The starting design is a 115-residue nanobody that sits against a helical stretch and the adjoining loop of an OmpR/PhoB-type domain-containing protein from Nesterenkonia. All structures and changes in binding described here are computed, not measured.

Target sequence: MTETAPEVADDDYSLSMRTRSGELEIVGNEVRLPEPHQEPIRLAPGPLALMRVLVKAQGAVLSRNHLLTVLPHCGSEHALEMWVSRLRRSLPDPEMVKTVVKRGYRLAV

Starting nanobody: QLQLVESGGGLVQAGGSMRLSCAASRNITSYYIGWHRQAPGKQRELVAKIHGRSTTYADSVKGRFTISRDNTKNTVYLQMNSLKVEDTAVYYCAAASLRTAEVYWGQGTQVTVSS

Co-folded model of the target and the binder:
């Protein structure tokens, strides 16, 4: 089994999560923040896959090994760190993605 | 409560081949399944993973290792060819889904590659 397909949301094209400011939504490759003047944020496939997994976790901490198991085409801790960095740079507030020391990552919104 | 049991490890000479199996206690079709390994004194690292038809390999094993699954047997395999001394480690099977924050791990199977 050598065929590789890009990440496609096979169970949810649209995801949402409650935040302090309202609903955060992911529709396709766009993150829509609840703030009234915030433009939607388009994410590249890696950061998008990461963001989707973090939103599905609804703020729970996901371990590095959990993330490495579920993120398509992410094959090392170094690659994961690069994906986290790229996601942070794409968001208006990088603190939305929290490192929980010795445990993993979570979405803090 | 998904249980995973690895088998197939042992001693092999460099250049040799070995196949690891990961037997699951229930259907794993919807799970992301990964093989990880941990050499003495090193951190556990991803080796290969499979979900549906999608596979991903660590750079250090590309072209030498192949992950596959047999859903009728609830089993995932790791075929390891052209083994090197550096492949010596305990190999762990992991299963995760996007629906929870849990990862299920097997107990591991030792692979020792001698020169």
């Amino acid at each position: 089994m050598t065929e590789t397909a890009p990440e496609v949301a096979d169970d949810d094209y649209s995801l949402s999560m409650r935040t302090r400011s309202g609903e955060l939504e992911i529709v396709g490759n766009e993150v829509r923040l609840p703030e009234p003047h915030q433009e939607p944020i388009r994410l590249a496939p890696g950061p998008l896959a990461l963001m989707r997994v973090l939103v599905k976790a609804q703020g729970a901490v996901l371990s590095r090994n959990h993330l490495l198991t579920v993120l398509p085409h992410c094959g090392s801790e170094h690659a994961l760190e690069m994906w986290v960095s790229r996601l942070r740079r794409s968001l208006p507030d990088p603190e939305m993605v929290k490192t929980v020391v010795k445990r993993g990552y979570r979405l803090a919104v | 409560q998904l249980q995973l049991v690895e088998s197939g490890g042992g001693l092999v000479q460099a250049g040799g081949s070995m196949r690891l199996s990961c037997a699951a206690s229930r259907n794993i079709t919807s799970y992301y399944i990964g093989w990880h390994r941990q050499a003495p004194g090193k951190q556990r690292e991803l080796v290969a993973k499979i979900h549906g038809r999608s596979t991903t390999y660590a750079d250090s094993v590309k072209g030498r290792f192949t992950i596959s699954r047999d859903n009728t047997k609830n089993t995932v395999y790791l075929q390891m060819n052209s083994l090197k001394v550096e492949d010596t480690a305990v190999y762990y099977c992991a299963a995760a889904s996007l629906r929870t924050a849990e990862v299920y791990w097997g107990q591991g199977t030792q692979v020792t590659v001698s020169s």

Residues are numbered sequentially along each chain, not by an antibody scheme. In the binder's CDR2, K49 hydrogen-bonds to the backbone of target L68, L71 and C74 and rests against L68 and T69. Binder T56 lies on target H73 and hydrogen-bonds to its backbone. In CDR3, L98 nestles against target V53, K56 and V70, and A96 touches target T69. Target H66 meets both the side chain of binder V103 and, through a hydrogen bond, the backbone of binder A101.

From CDR1, Y32 covers target T69 and V70. The binder's framework also takes part: H36 and W105 lean on target N65, H36 hydrogen-bonds to target T69, and L46 touches target G75.

The first mutant, containing T to S at position 100, is predicted to bind about as tightly as the start. Both side chains only graze target H66, so the threonine methyl at this CDR3 site seems to contribute little. T100 stays.

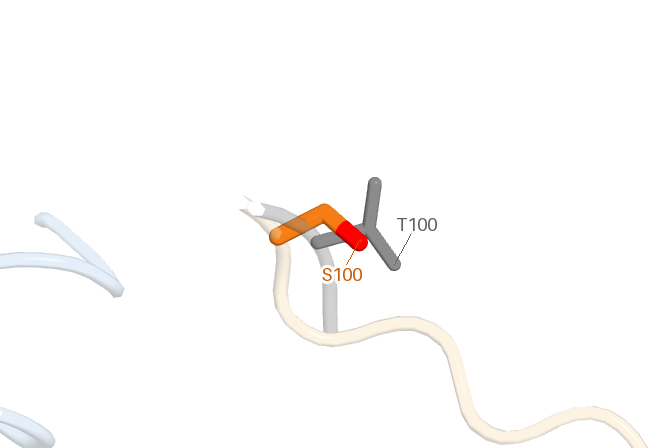
T to S at position 100, with the old side chain gray and the new one orange; target residues, blue in close-ups, are too distant to appear here. Dashes in these pictures mark polar contacts in a single prediction; the discussion ignores those that don't recur across predictions.

Modelling estimates that T to R at position 55, with L to F at position 98, greatly diminishes binding. Binder T55 in CDR2 only brushes target M1, whereas L98 fits against target V53, K56 and V70. The mutant cannot be placed reliably and is dropped. A rigid phenyl ring may not fit where leucine does, but the arginine could also be responsible.

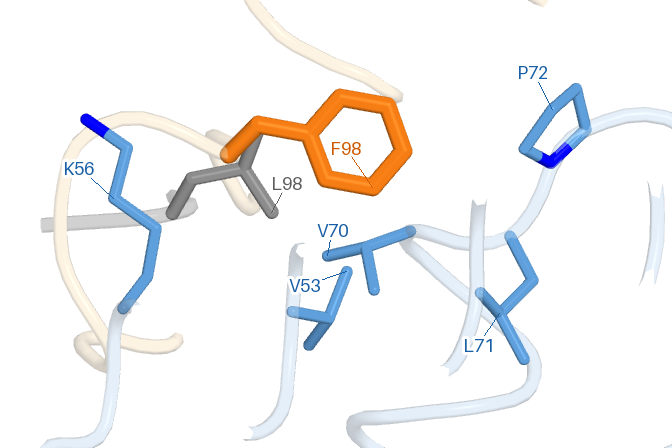
L to F at position 98, with target V53, K56, V70, L71 and P72.

Predicted binding under G to T at position 34 and V to Y at position 103 is severely impaired. Beforehand, G34 in CDR1 lies just within reach of target T69, and V103 rests on target H66. Afterwards, no convincing complex emerges. Both mutations add bulk close to the target helix, so either might crowd it, and neither is kept.

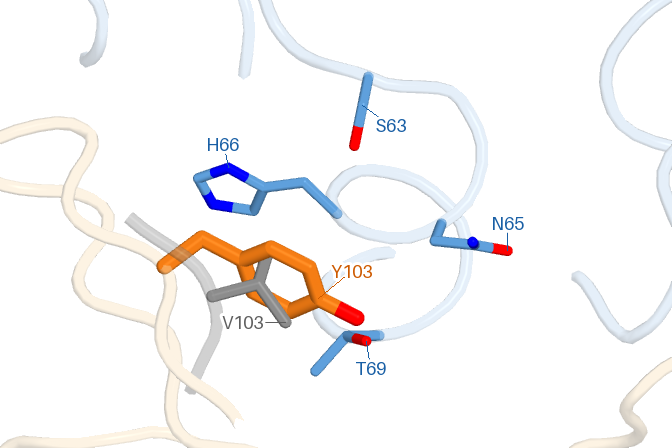
V to Y at position 103, with target S63, N65, H66 and T69.

As far as predicted binding goes, K to M at position 49 is detrimental. Lysine's charged amino group suits the backbone carbonyls exposed where a helix ends, here those of target L68, L71 and C74. Methionine cannot donate these hydrogen bonds and only skims target T69 and V70.

The binder also shifts. Its Y32 leaves target T69 and gains a hydrogen bond to target K56, its H36 moves from target N65 onto L68 and T69, and its L46 loses target G75. This suggests that K49 holds the whole binder in register, and it is retained.

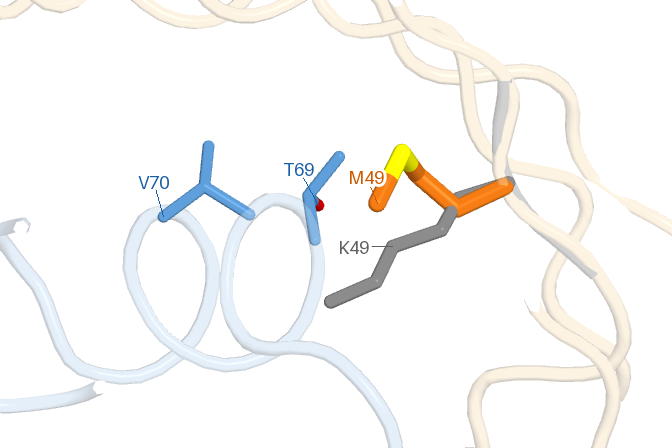
K to M at position 49, with the old binder laid onto the new pose beside target T69 and V70.

The sequence containing T to E at position 56 is predicted to bind more tightly. Glutamate keeps the contact with target H73 and the hydrogen bond to its backbone, and now also lies against target P72. Its longer reach along this loop may explain the gain, which comes although binder A96 loses its contact with target T69. This mutant becomes the best design so far.

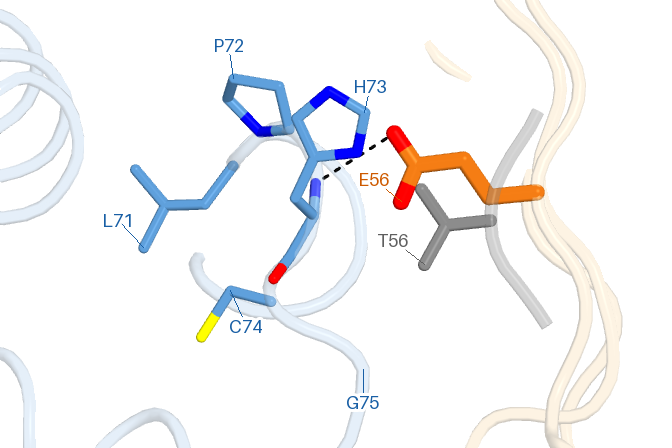
T to E at position 56, with the target loop from L71 to G75.

On that background, modelling estimates that A to P at position 101 boosts binding. The backbone hydrogen bond to target H66 survives, the proline ring reaches target A60, and the backbone of binder S97 gains its own hydrogen bond to H66. Proline restricts the backbone and may hold CDR3 in a shape that suits this histidine. P101 is carried forward with E56.

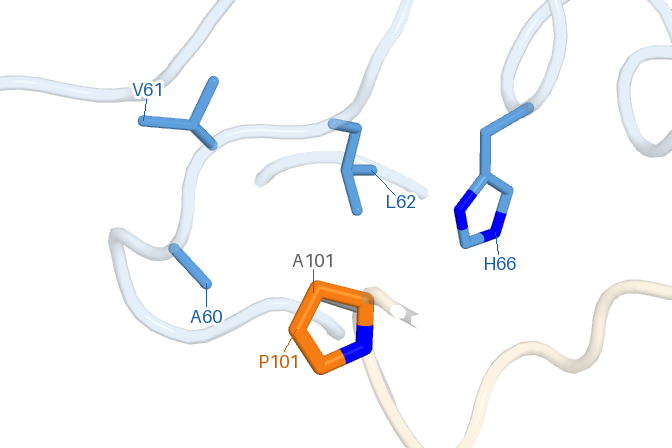
A to P at position 101, with target A60, V61, L62 and H66.

Computed binding under H to R at position 51 is impaired relative to the best design so far. Neither residue at this CDR2 site makes a lasting contact with the target, so the contacts do not explain the loss. H51 stays.

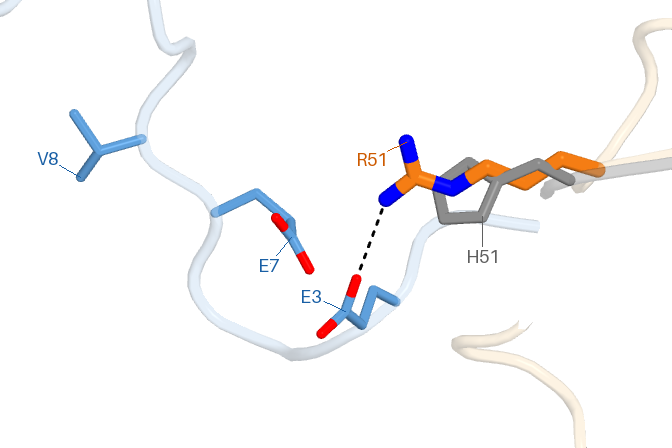
H to R at position 51, with target E3, E7 and V8.

For predicted binding, G to Q at position 52 with E to D at position 102 is roughly neutral. Binder position 52 has no settled contact in either form, and both acids at 102 only brush target H66. These side chains appear peripheral, and the pair is not adopted.

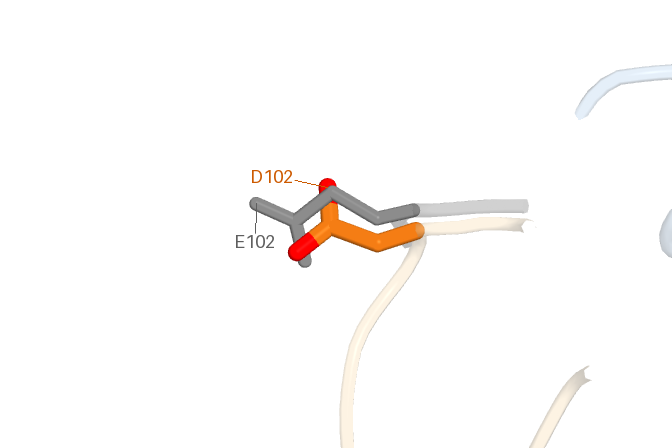
E to D at position 102, with no target residue near enough to draw.

The mutant containing P to V at position 101 is predicted to bind far more loosely. Valine still touches target A60, but the backbone hydrogen bond to target H66 disappears. Alanine and proline both support that bond, so loop geometry probably matters more here than the nonpolar contact, and branched valine may favor a different backbone shape. P101 stays.

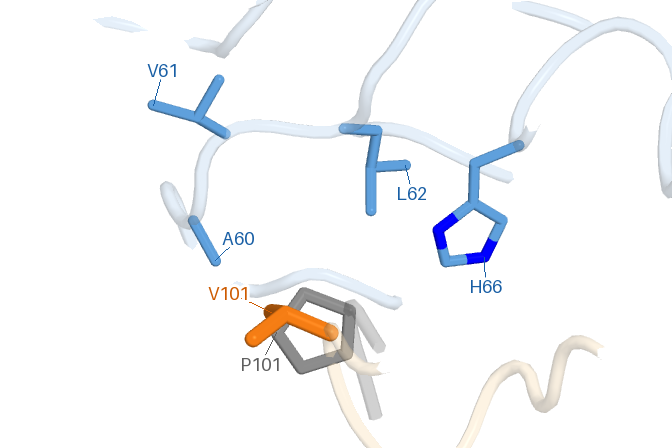
P to V at position 101, with target A60, V61, L62 and H66.

Modelling estimates that T to Y at position 29, with K to F at position 49, sharply diminishes binding. T29 in CDR1 has no regular partner on the target, while K49 bonds to the backbone of target L68, L71 and C74. The mutant finds no dependable placement and is set aside. Phenylalanine, like methionine, cannot make those bonds, so it is the likelier cause, though it is not tested alone.

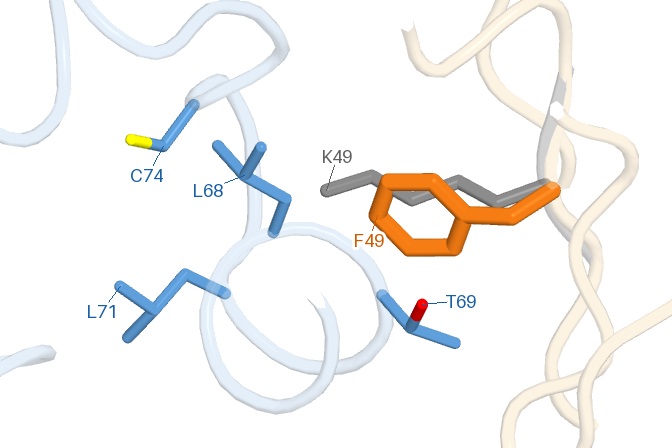
K to F at position 49, with the mutant laid onto the earlier design's pose beside target L68, T69, L71 and C74.

Under E to T at position 56 and L to F at position 98, predicted binding is greatly impaired. Binder E56 normally lies along target P72 and H73, and L98 against target V53, K56 and V70, but the mutant's position is too uncertain to assign contacts. Threonine at 56 is compatible with the starting pose, which casts more suspicion on phenylalanine. Neither mutation is kept.

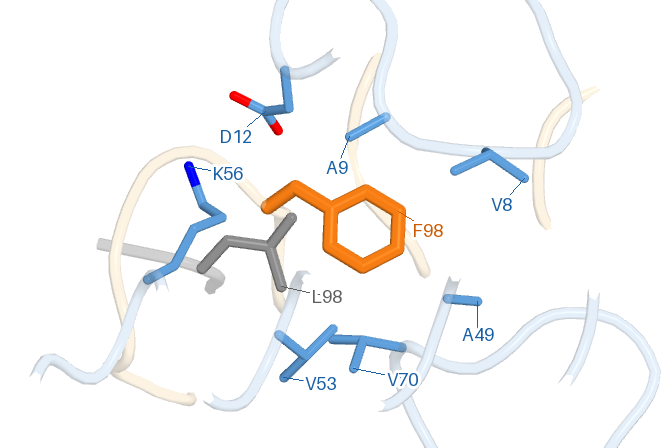
L to F at position 98, with nearby target residues including A49, V53, K56 and V70.

As far as modelled binding goes, T to R at position 100 is about neutral. Arginine, like threonine, makes only glancing contact with target H66, and its length and positive charge seem to find no partner. The best design so far is unchanged.

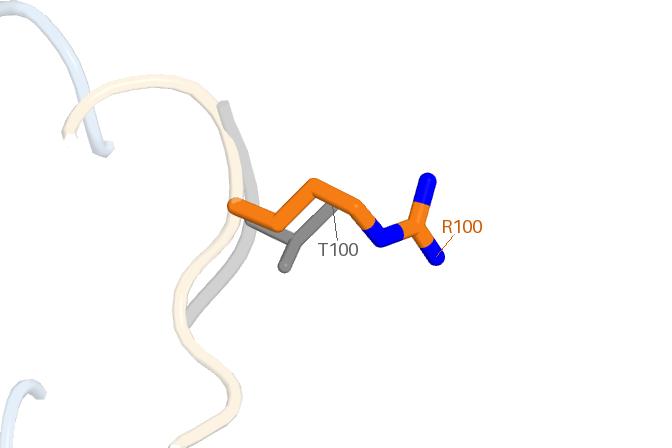
T to R at position 100, with no target residue close enough to show.

The sequence containing H to Y at position 51 and T to E at position 100 is predicted to bind with much the same tightness. Binder position 51 still has no persistent contact, and glutamate at 100 grazes target H66 as threonine does. The pair is not carried forward.

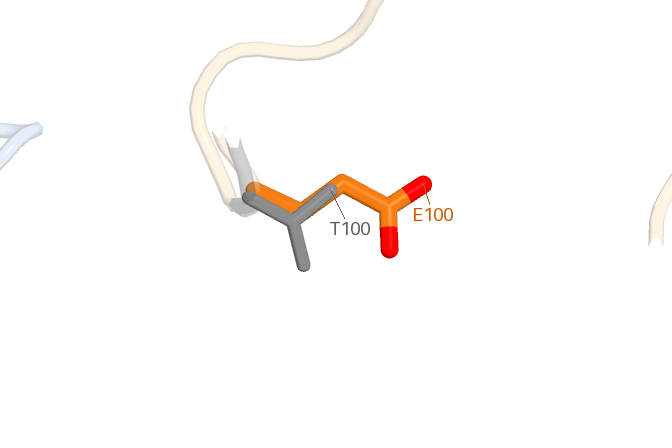
T to E at position 100, with no target residue within drawing range.

Modelling estimates that H to Y at position 51 on its own diminishes binding. Neither ring engages the target steadily, so the contacts offer no reason. Glutamate at 100 may offset the loss in the previous mutant, but that is uncertain. H51 is retained.

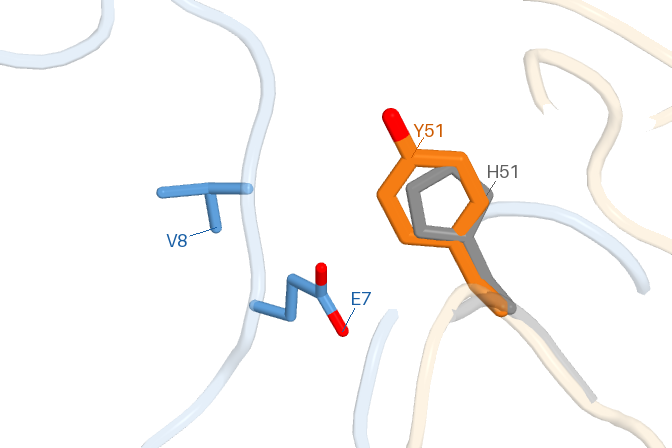
H to Y at position 51, with target E7 and V8.

Expected binding under E to Y at position 56 and L to Y at position 98 is severely impaired. The mutations replace the binder's partners for target P72 and H73 and for target V53, K56 and V70, and no trustworthy arrangement results. Either large ring could be at fault, although the outcome fits a poor tolerance for aromatics at 98. Both are dropped.

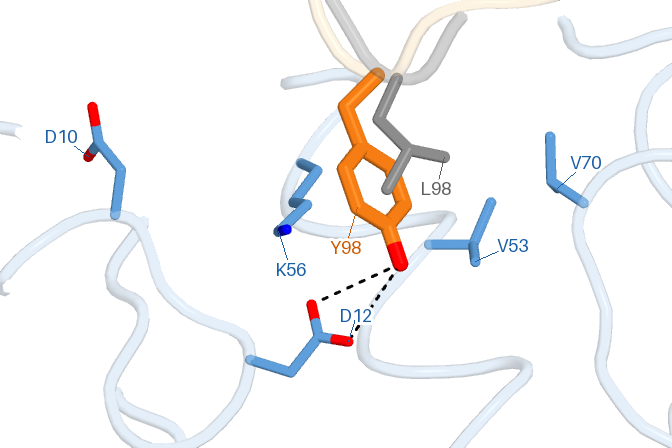
L to Y at position 98, with target D10, D12, V53, K56 and V70.

For predicted binding, K to F at position 49 with L to Y at position 98 is strongly detrimental. The binder gives up both the amino group that bonds to the target backbone and the leucine beside target V53 and V70, and it cannot be positioned with confidence. The two effects cannot be separated, and neither mutation is kept.

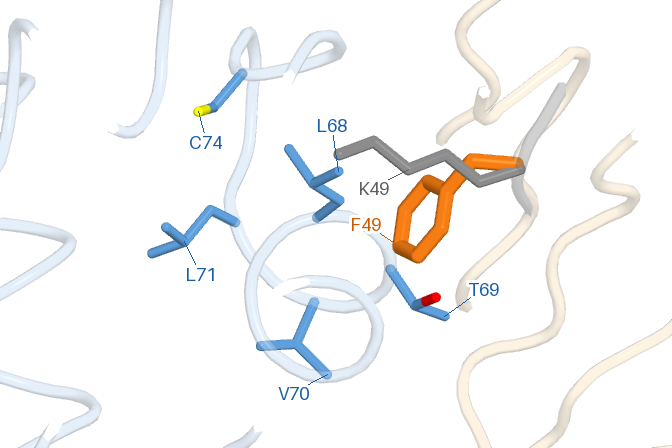
K to F at position 49, with the mutant laid onto the earlier design's pose beside target L68, T69, V70, L71 and C74.

The mutant containing R to E at position 99 and V to T at position 103 is predicted to bind more tightly. Binder R99 has no stable contact, whereas E99 forms a salt bridge with target K56, a lysine that arginine would tend to repel. Threonine at 103 is close to valine in size, but it hydrogen-bonds to target H66 where valine simply rests on it. The backbone of binder E102 also gains a hydrogen bond to H66. Either mutation or both may supply the gain, and both are kept.

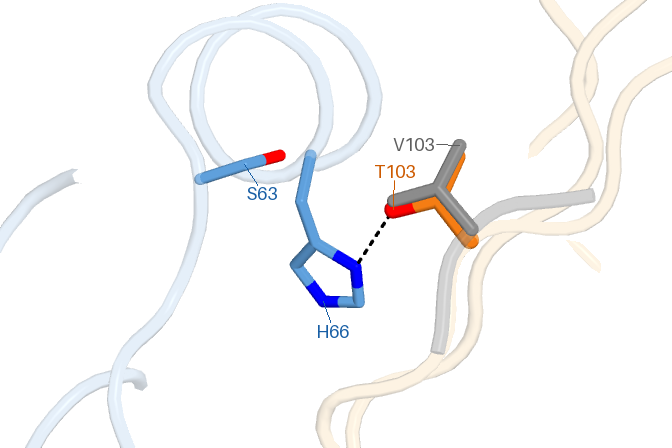
V to T at position 103, with target S63 and H66.

This mutant is the best design overall, differing from the start by E56, E99, P101 and T103. It is predicted to bind far better than the starting nanobody, and its interface is modelled with confidence.

Final nanobody: QLQLVESGGGLVQAGGSMRLSCAASRNITSYYIGWHRQAPGKQRELVAKIHGRSTEYADSVKGRFTISRDNTKNTVYLQMNSLKVEDTAVYYCAAASLETPETYWGQGTQVTVSS

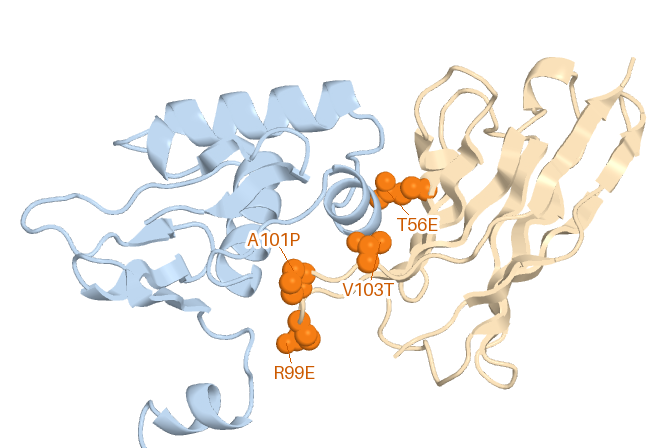
The final complex, with the target pale blue, the binder pale orange and the side chains that differ from the start as orange spheres.

Against this target, the predictions favor a lysine at binder position 49 to hydrogen-bond to the backbone of target L68, L71 and C74, and a glutamate at 56 to reach along target P72 and H73. In CDR3, they favor leucine at 98 against target V53, K56 and V70, and proline at 101 beside target A60, in a loop that offers its backbone to target H66. As a pair, they also favor an acid at 99 facing target K56 and a small hydroxyl-bearing side chain at 103 facing H66. Binder Y32, H36, L46, A96, S97 and W105 complete the interface, but no alternatives to them are tested.

The predictions argue against a nonpolar residue at binder position 49, valine at 101 and, for unclear reasons, arginine or tyrosine alone at 51. Aromatics at 98 and added bulk at 34 and 103 also look risky, although that evidence comes only from double mutants. The substitutions tried at 52, 100 and 102 bring no clear gain in predicted binding.